User: How does an antibody grip a surface crowded with carboxylates, which are costly to pull away from water? My target is the copper chaperone PCu(A)C from Actinomycetes, and the site mixes aspartates and glutamates with nonpolar residues across strands and loops.

Target sequence: MSHTPRPRTERLDALGFAIVTDGEGNGRVVGTLLNTTDEPAALVSAEVDSERGPVTAAVLEEEIDLPPGEPVELARVPAVAVQADDLPVGFFVELTLGLDDGSTVDLLVPVEPQEGPYAEIEVVTPPDGDVTP

Starting antibody Fv: VH: EVQLQESGPSLVKPSQTLSLTCSVTGDSVTNLDWSWIRKFPGNKLEYMGYIRHSGILYYHPSLKSRISITRDTSKNQHYLQLSSVTTEDTATYYCANGLMEYWGEGTLVTVSA VL: DIVLTQSPATLSVTPGDSVSLSCRASQSVYYNLHWYQQKSHESPRLLIKYASRLASGIPSRFSGSGSGTDFTLSINSVETEDFGMYFCQQSVTKPYTFGGGTKLEIK

Backbone model:
């Protein structure tokens, strides 16, 4: 969906999305994004809405490039970080990803523990300043 | 090409409910998020809350007991209600889209006995 | 709440000067910092989104830079229509907050 002057467009496929949490209110968005167009795109923002309370979400780099036709694994690139006082495993949250052209991708995603398929997923703890890996 | 226009009373008495309408024209409004913002005397801007296209609401914590944001997608309108107003609620009220790229013209609401 | 502190409060310049306006956040907002212009009796107008991205229809003499806690709006060769208020705003942590503004006025 779009809240810009441009028409809404389906520019991305999104597969396997979750927020992986350390159980201490920190999380990392994982999943696969595929730019289905023949033009470059970039992920510039993330927002999360939860019935459990406010959630902070941010793309930790200026942008995450989405080259045409190439899958991008969010677990393997500079992260989309999440922080909340209450982010319980087993709940679903609404994730809104913003692209460089102002369009958005809205997803209902589960909160998952750092176990099983997510055992090796690192969860970034945002400091009071910039996060530097 | 999204245009927004606020409407409602310019004067409200203390303890009453302030009710404003945002009318939207241009591109489709059924898939947009909508925000309310106010500007106090002295150039202080306050983000009041939003309604997402999905219907999910967010309200500023200081307003949560008094604020309601609703919409009517068939009329391309969304609404702000602020109950139990005081003179401290005197401000110019704006509606905007979720990223605040498009703003209405603003409407001054004075709360005065 | 994240406090955004803008400086200077007022900046007096002559058309043709180049200027920089500062916005500092009380904690990291990453790249989620936006700049607005508001002229007398007008609504705010988005200039820069996500720290450095020029909004649609905004002249290229405007640019933004910074990340984390320190951000700058630059205007190269100020024009007479540029005088007015400038606000920064963060969208990383709710409640979203605005800076107190910088007034750009003619010298």
């Amino acid at each position: 969906m779009s809240h810009t002057p441009r028409p809404r467009t389906e520019r991305l496929d999104a597969l396997g999305f979750a927020i992986v949490t350390d159980g201490e209110g920190n999380g990392r968005v994982v999943g696969t994004l595929l730019n289905t167009t023949d033009e470059p795109a970039a992920l510039v923002s993330a927002e999360v809405d939860s019935e459990r309370g406010p959630v902070t979400a941010a793309v930790l780099e200026e942008e995450i490039d989405l080259p045409p036709g190439e899958p991008v694994e969010l677990a393997r690139v500079p992260a989309v970080a999440v922080q909340a006082d209450d982010l319980p495993v087993g709940f679903f949250v609404e994730l809104t990803l913003g692209l460089d052209d102002g369009s958005t991708v809205d997803l209902l995603v589960p909160v998952e523990p750092q176990e099983g398929p997510y055992a090796e997923i690192e969860v970034v703890t945002p400091p009071d300043g910039d996060v530097t890996p | 090409e999204v245009q927004l226009q606020e409407s409602g009373p310019s004067l409200v008495k203390p303890s009453q409910t302030l009710s404003l309408t945002c009318s939207v024209t241009g591109d489709s409004v059924t898939n947009l998020d909508w925000s309310w913002i106010r500007k106090f005397p002295g150039n202080k801007l306050e983000y009041m809350g939003y309604i997402r296209h999905s219907g999910i609401l967010y309200y500023h914590p200081s307003l949560k007991s008094r604020i309601s944001i609703t919409r009517d997608t068939s009329k391309n309108q969304h609404y702000l209600q602020l109950s139990s107003v005081t003179t401290e609620d005197t401000a110019t009220y704006y509606c905007a889209n979720g990223l605040m790229e498009y703003w209405g013209e603003g409407t001054l609401v004075t709360v005065s006995a | 709440d994240i406090v955004l502190t803008q400086s200077p409060a007022t900046l007096s310049v002559t058309p043709g000067d180049s200027v920089s306006l500062s916005c500092r956040a009380s904690q990291s907002v990453y790249y989620n910092l936006h700049w607005y212009q508001q002229k007398s009796h007008e609504s705010p107008r988005l200039l820069i989104k996500y720290a450095s991205r020029l909004a649609s229809g905004i002249p290229s003499r405007f640019s933004g830079s910074g990340s984390g806690t320190d951000f700058t709006l630059s205007i190269n060769s100020v024009e007479t229509e540029d005088f007015g208020m400038y606000f920064c705003q963060q969208s990383v942590t709710k409640p979203y907050t605005f800076g107190g503004g910088t007034k750009l006025e003619i010298k």

Advisor: Buried carboxylates generally need hydrogen bond donors or positive charges to replace that water. Everything said here about structures and binding comes from computation, not measurement. Numbering is sequential along each chain, and binder residues are marked heavy or light.

User: With the starting design as the baseline, what does light Y30→R do?

Advisor: This variant underperforms badly in silico. Light Y30, in CDR-L1, rests against target A58, L60 and P126, whereas the arginine variant yields no reliable predicted complex. An aromatic ring probably suits this nonpolar patch better than a charge does.

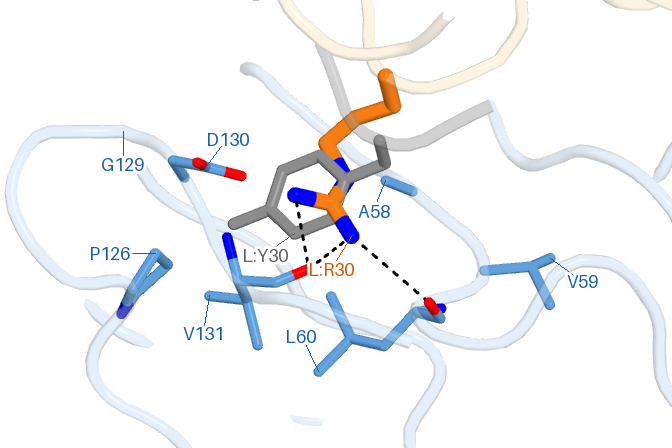
Light Y30→R is shown with the old side chain in gray, the new one in orange, and target residues including A58, L60 and P126 in blue. These views use one predicted model apiece and draw its polar contacts as dashes; the text counts only contacts that most of the models share.

User: What about heavy H53→W, in CDR-H2?

Advisor: It underperforms the baseline by a wide margin in silico. Histidine only grazes target D106, while tryptophan hydrogen bonds to it and lies against target P5, R8 and D106. Meanwhile, heavy R52 loses its packing against target D49, and heavy Y102 against target T4. The contacts do not clearly explain so large a drop.

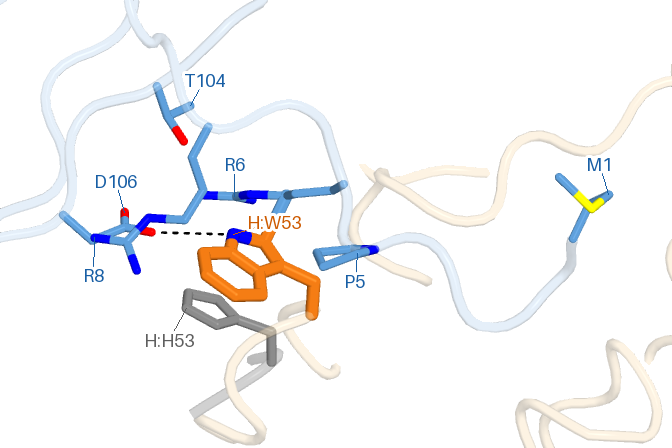
Heavy H53→W is shown near target P5, R8, T104 and D106.

User: And light R53→E, in CDR-L2?

Advisor: In silico, it underperforms severely. The arginine forms a salt bridge with target E63, and with glutamate the binder cannot be placed reliably. The reversal likely turns attraction into repulsion beside an acidic loop.

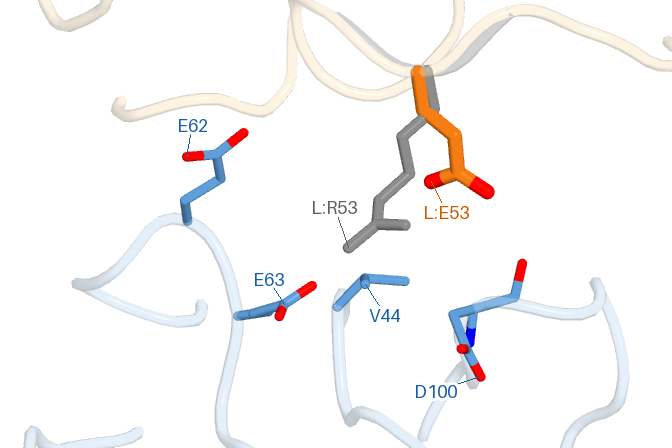
Light R53→E is overlaid on the baseline pose beside target V44, E62, E63 and D100.

User: How does heavy Y50→N fare?

Advisor: It greatly underperforms in silico. Heavy Y50, in CDR-H2, both presses against target D49 and hydrogen bonds to it. The variant has no dependable pose. Asparagine can donate hydrogen bonds too, but presumably lacks the reach and surface of tyrosine.

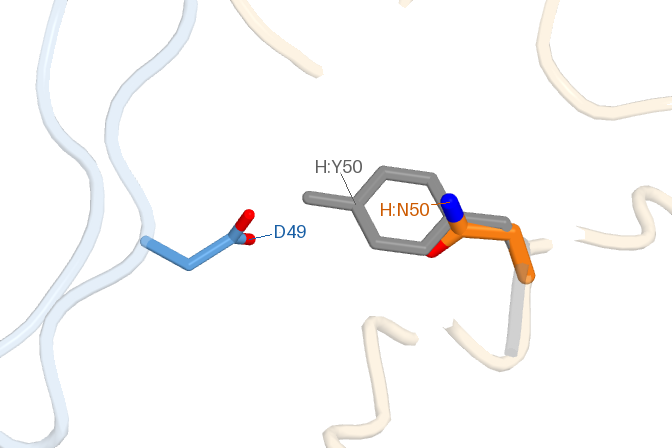
Heavy Y50→N is overlaid on the baseline pose next to target D49.

User: What happens with light Y31→H, in CDR-L1?

Advisor: The variant underperforms in silico. Tyrosine lies along target E61 and E62, while histidine merely brushes target L60. The binder shifts: heavy R52 gains packing and a hydrogen bond with target T96, and heavy S54 bonds to target D106. Heavy R52 also stops packing against target D49, and heavy Y102 leaves target T4 and P5. The smaller ring may cover the glutamate side chains less well.

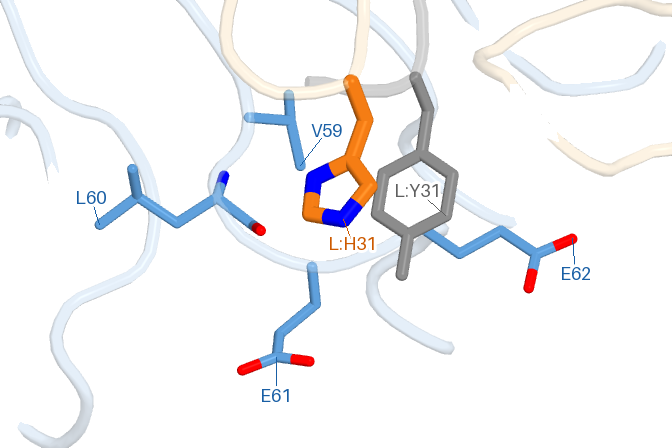
Light Y31→H appears with target V59, L60, E61 and E62.

User: What does heavy Y50→K give?

Advisor: A variant that underperforms by a long way in silico. No trustworthy pose emerges, so nothing shows lysine replacing the tyrosine's contacts with target D49. Together with the asparagine result, this suggests that a rigid ring holding a hydroxyl in place matters more than polarity or charge alone.

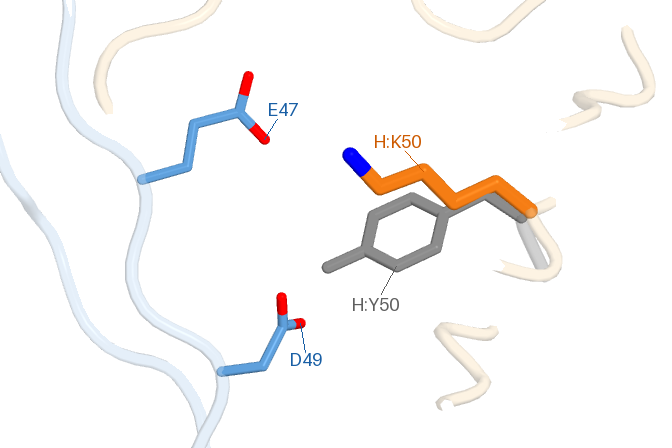
Heavy Y50→K is superimposed on the baseline pose near target E47 and D49.

User: How about light Y96→D, in CDR-L3?

Advisor: It underperforms sharply in silico. Tyrosine hydrogen bonds to target E47, but aspartate makes no consistent target contact. The pose moves, and heavy Y102 loses target T4 and P5. The likely problem is replacing a carboxylate's donor with a shorter group of like charge.

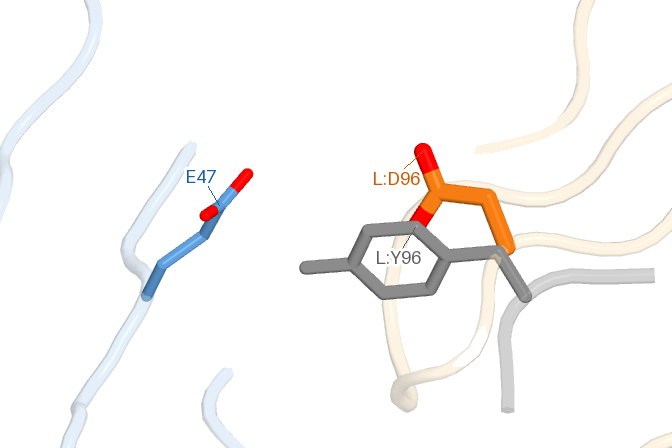
Light Y96→D is drawn with target E47.

User: And heavy H53→K?

Advisor: This change outperforms the baseline in silico and is carried forward. Where histidine hardly reaches target D106, lysine hydrogen bonds to the backbone and side chain of target T104. A slender, flexible donor seems to fit here better than either ring. The pose shifts, removing the packing of heavy R52 against target D49 and of heavy Y102 against target T4 and P5, so those contacts appear dispensable.

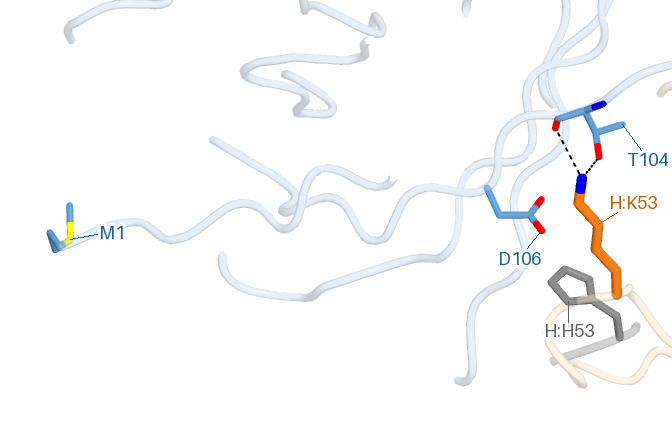
Heavy H53→K is shown with target M1, T104 and D106.

User: On that baseline, what does heavy I56→F do?

Advisor: It outperforms in silico, joining heavy K53 in the baseline. At this CDR-H2 position, isoleucine touches target D49 and E94. Phenylalanine keeps both and adds target S50 and E51, probably because its flat face covers more surface. Heavy S54 also gains a hydrogen bond to target E94, and light K94 settles against target P54.

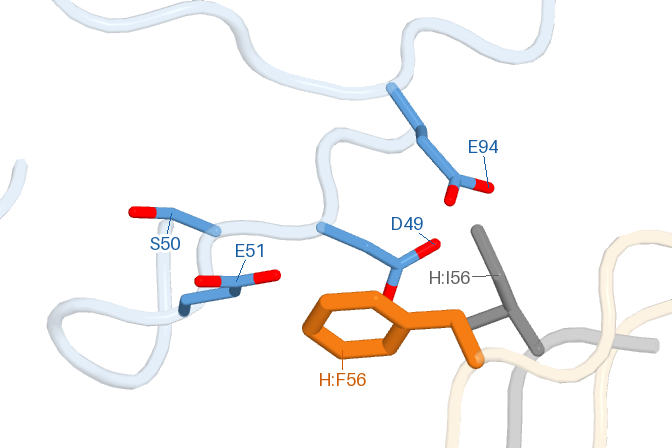
Heavy I56→F appears among target D49, S50, E51 and E94.

User: What about heavy F56→Y?

Advisor: Tyrosine underperforms phenylalanine in silico. It keeps target D49 and hydrogen bonds to the backbone of target S50, but gives up packing against target S50, E51 and E94. Elsewhere, heavy R52 meets target T96 and heavy K53 gains a bond to the target T104 backbone, while light K94 loses target P54 and heavy D33 comes close to target D106. Lost packing and that pairing of like charges may outweigh the gains.

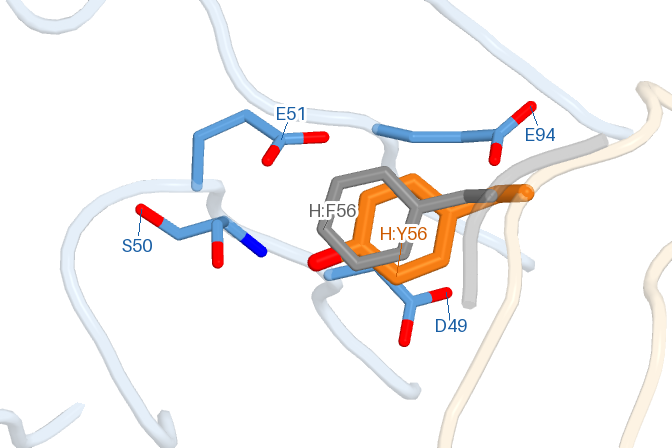
Heavy F56→Y is drawn beside target D49, S50, E51 and E94.

User: How does heavy R52→S compare?

Advisor: In silico it underperforms by a large margin. This CDR-H2 arginine lies against target E47 and D49 and forms salt bridges with both, while serine only skims target D49 and E94. Contacts of heavy L99 with target G102 and light K94 with target P54 also disappear. Serine presumably has neither the length nor the charge to serve the acidic pair.

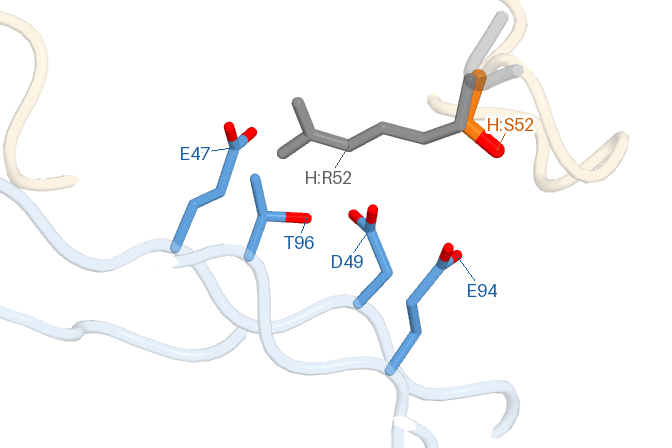
Heavy R52→S is shown with target E47, D49, E94 and T96.

User: And heavy F56→R?

Advisor: That variant falls far short, underperforming in silico. Phenylalanine covers target D49, S50, E51 and E94, but arginine gives no credible pose despite those acids. Across the residues tried here, a broad nonpolar face seems the best match.

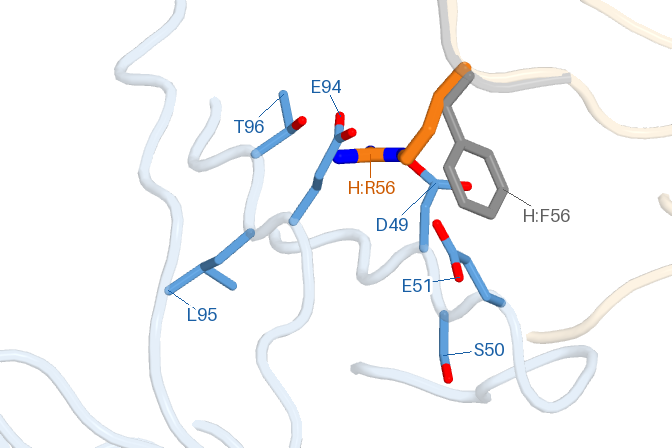
Heavy F56→R is overlaid on the baseline pose near target D49, S50, E51 and E94.

User: What comes of light S52→R, in CDR-L2?

Advisor: It roughly ties in silico, so the baseline keeps serine. A hydrogen bond to target E62 becomes a salt bridge with the same residue. The added attraction may be offset by the cost of desolvating and ordering a long side chain.

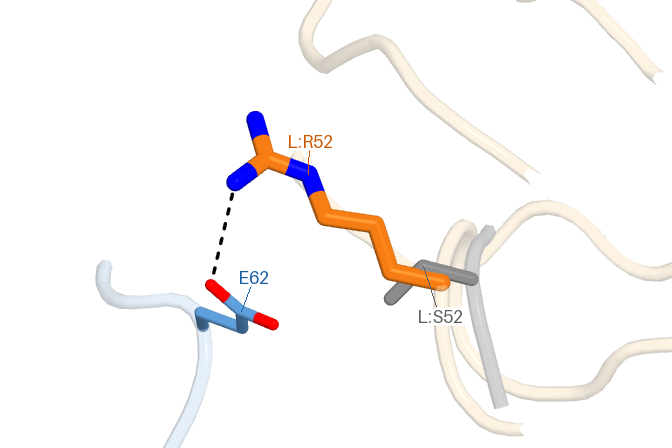
Light S52→R appears next to target E62.

User: What about light R53→Y?

Advisor: It strongly underperforms in silico. In this baseline, the arginine leans on target V44 and pairs with target E63, and the tyrosine variant has no reliable placement. Since neither glutamate nor tyrosine substitutes, the positive charge probably matters.

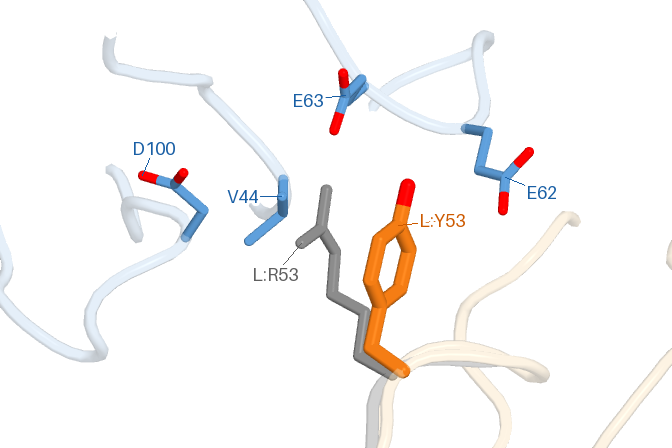
Light R53→Y is superimposed on the baseline pose by target V44, E62, E63 and D100.

User: And light Q27→S, in CDR-L1?

Advisor: The variant is about level with the baseline in silico and is not kept. Glutamine makes only glancing contact with target V131, as serine does with target D128, which fits a peripheral position.

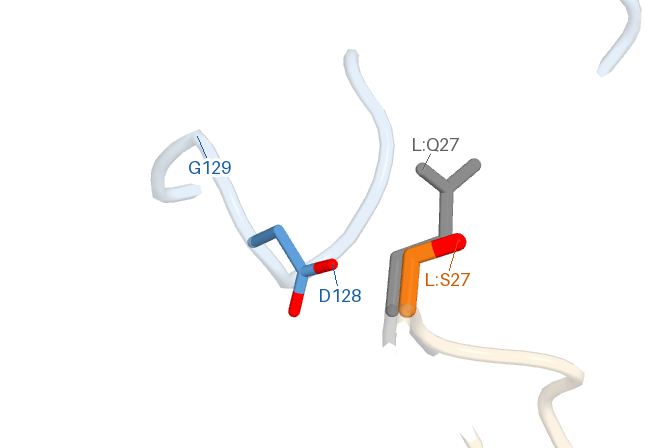
Light Q27→S is shown near target D128 and G129.

User: Which design is best overall?

Advisor: The one carrying heavy H53→K and heavy I56→F. It far outperforms the start in silico, and its interface is predicted with confidence.

Final sequence: VH: EVQLQESGPSLVKPSQTLSLTCSVTGDSVTNLDWSWIRKFPGNKLEYMGYIRKSGFLYYHPSLKSRISITRDTSKNQHYLQLSSVTTEDTATYYCANGLMEYWGEGTLVTVSA VL: DIVLTQSPATLSVTPGDSVSLSCRASQSVYYNLHWYQQKSHESPRLLIKYASRLASGIPSRFSGSGSGTDFTLSINSVETEDFGMYFCQQSVTKPYTFGGGTKLEIK

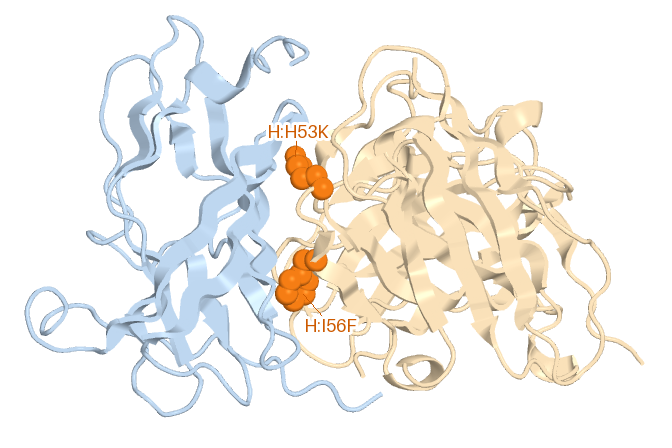
The whole final complex shows the target in pale blue and the binder in pale orange, with heavy K53 and F56 as orange spheres.

User: So what does this target want from a binder?

Advisor: The predictions favor positive charges at particular places: heavy R52 against target E47 and D49, light R53 against target E63, and heavy K53, which in the final model hydrogen bonds to target T104 and forms a salt bridge with target D106. Light K94 also pairs with target D49, though no variant tests it.

They also favor aromatic rings. Heavy Y50 and light Y96 offer hydroxyls to target D49 and E47, respectively. Light Y30 covers the nonpolar patch at target A58 and L60, light Y31 lies along target E61 and E62, and heavy F56 spreads over target D49 to E51 and E94.

They disfavor acids at light 53 and 96, shortening heavy Y50, heavy R52 or light Y31, tryptophan at heavy 53, and a hydroxyl on heavy F56. Charges and rings are not interchangeable here: acidic as the site is, replacing light Y30, heavy Y50 or heavy F56 with the positive residues tried is predicted to do great harm, as is trading light R53 for tyrosine.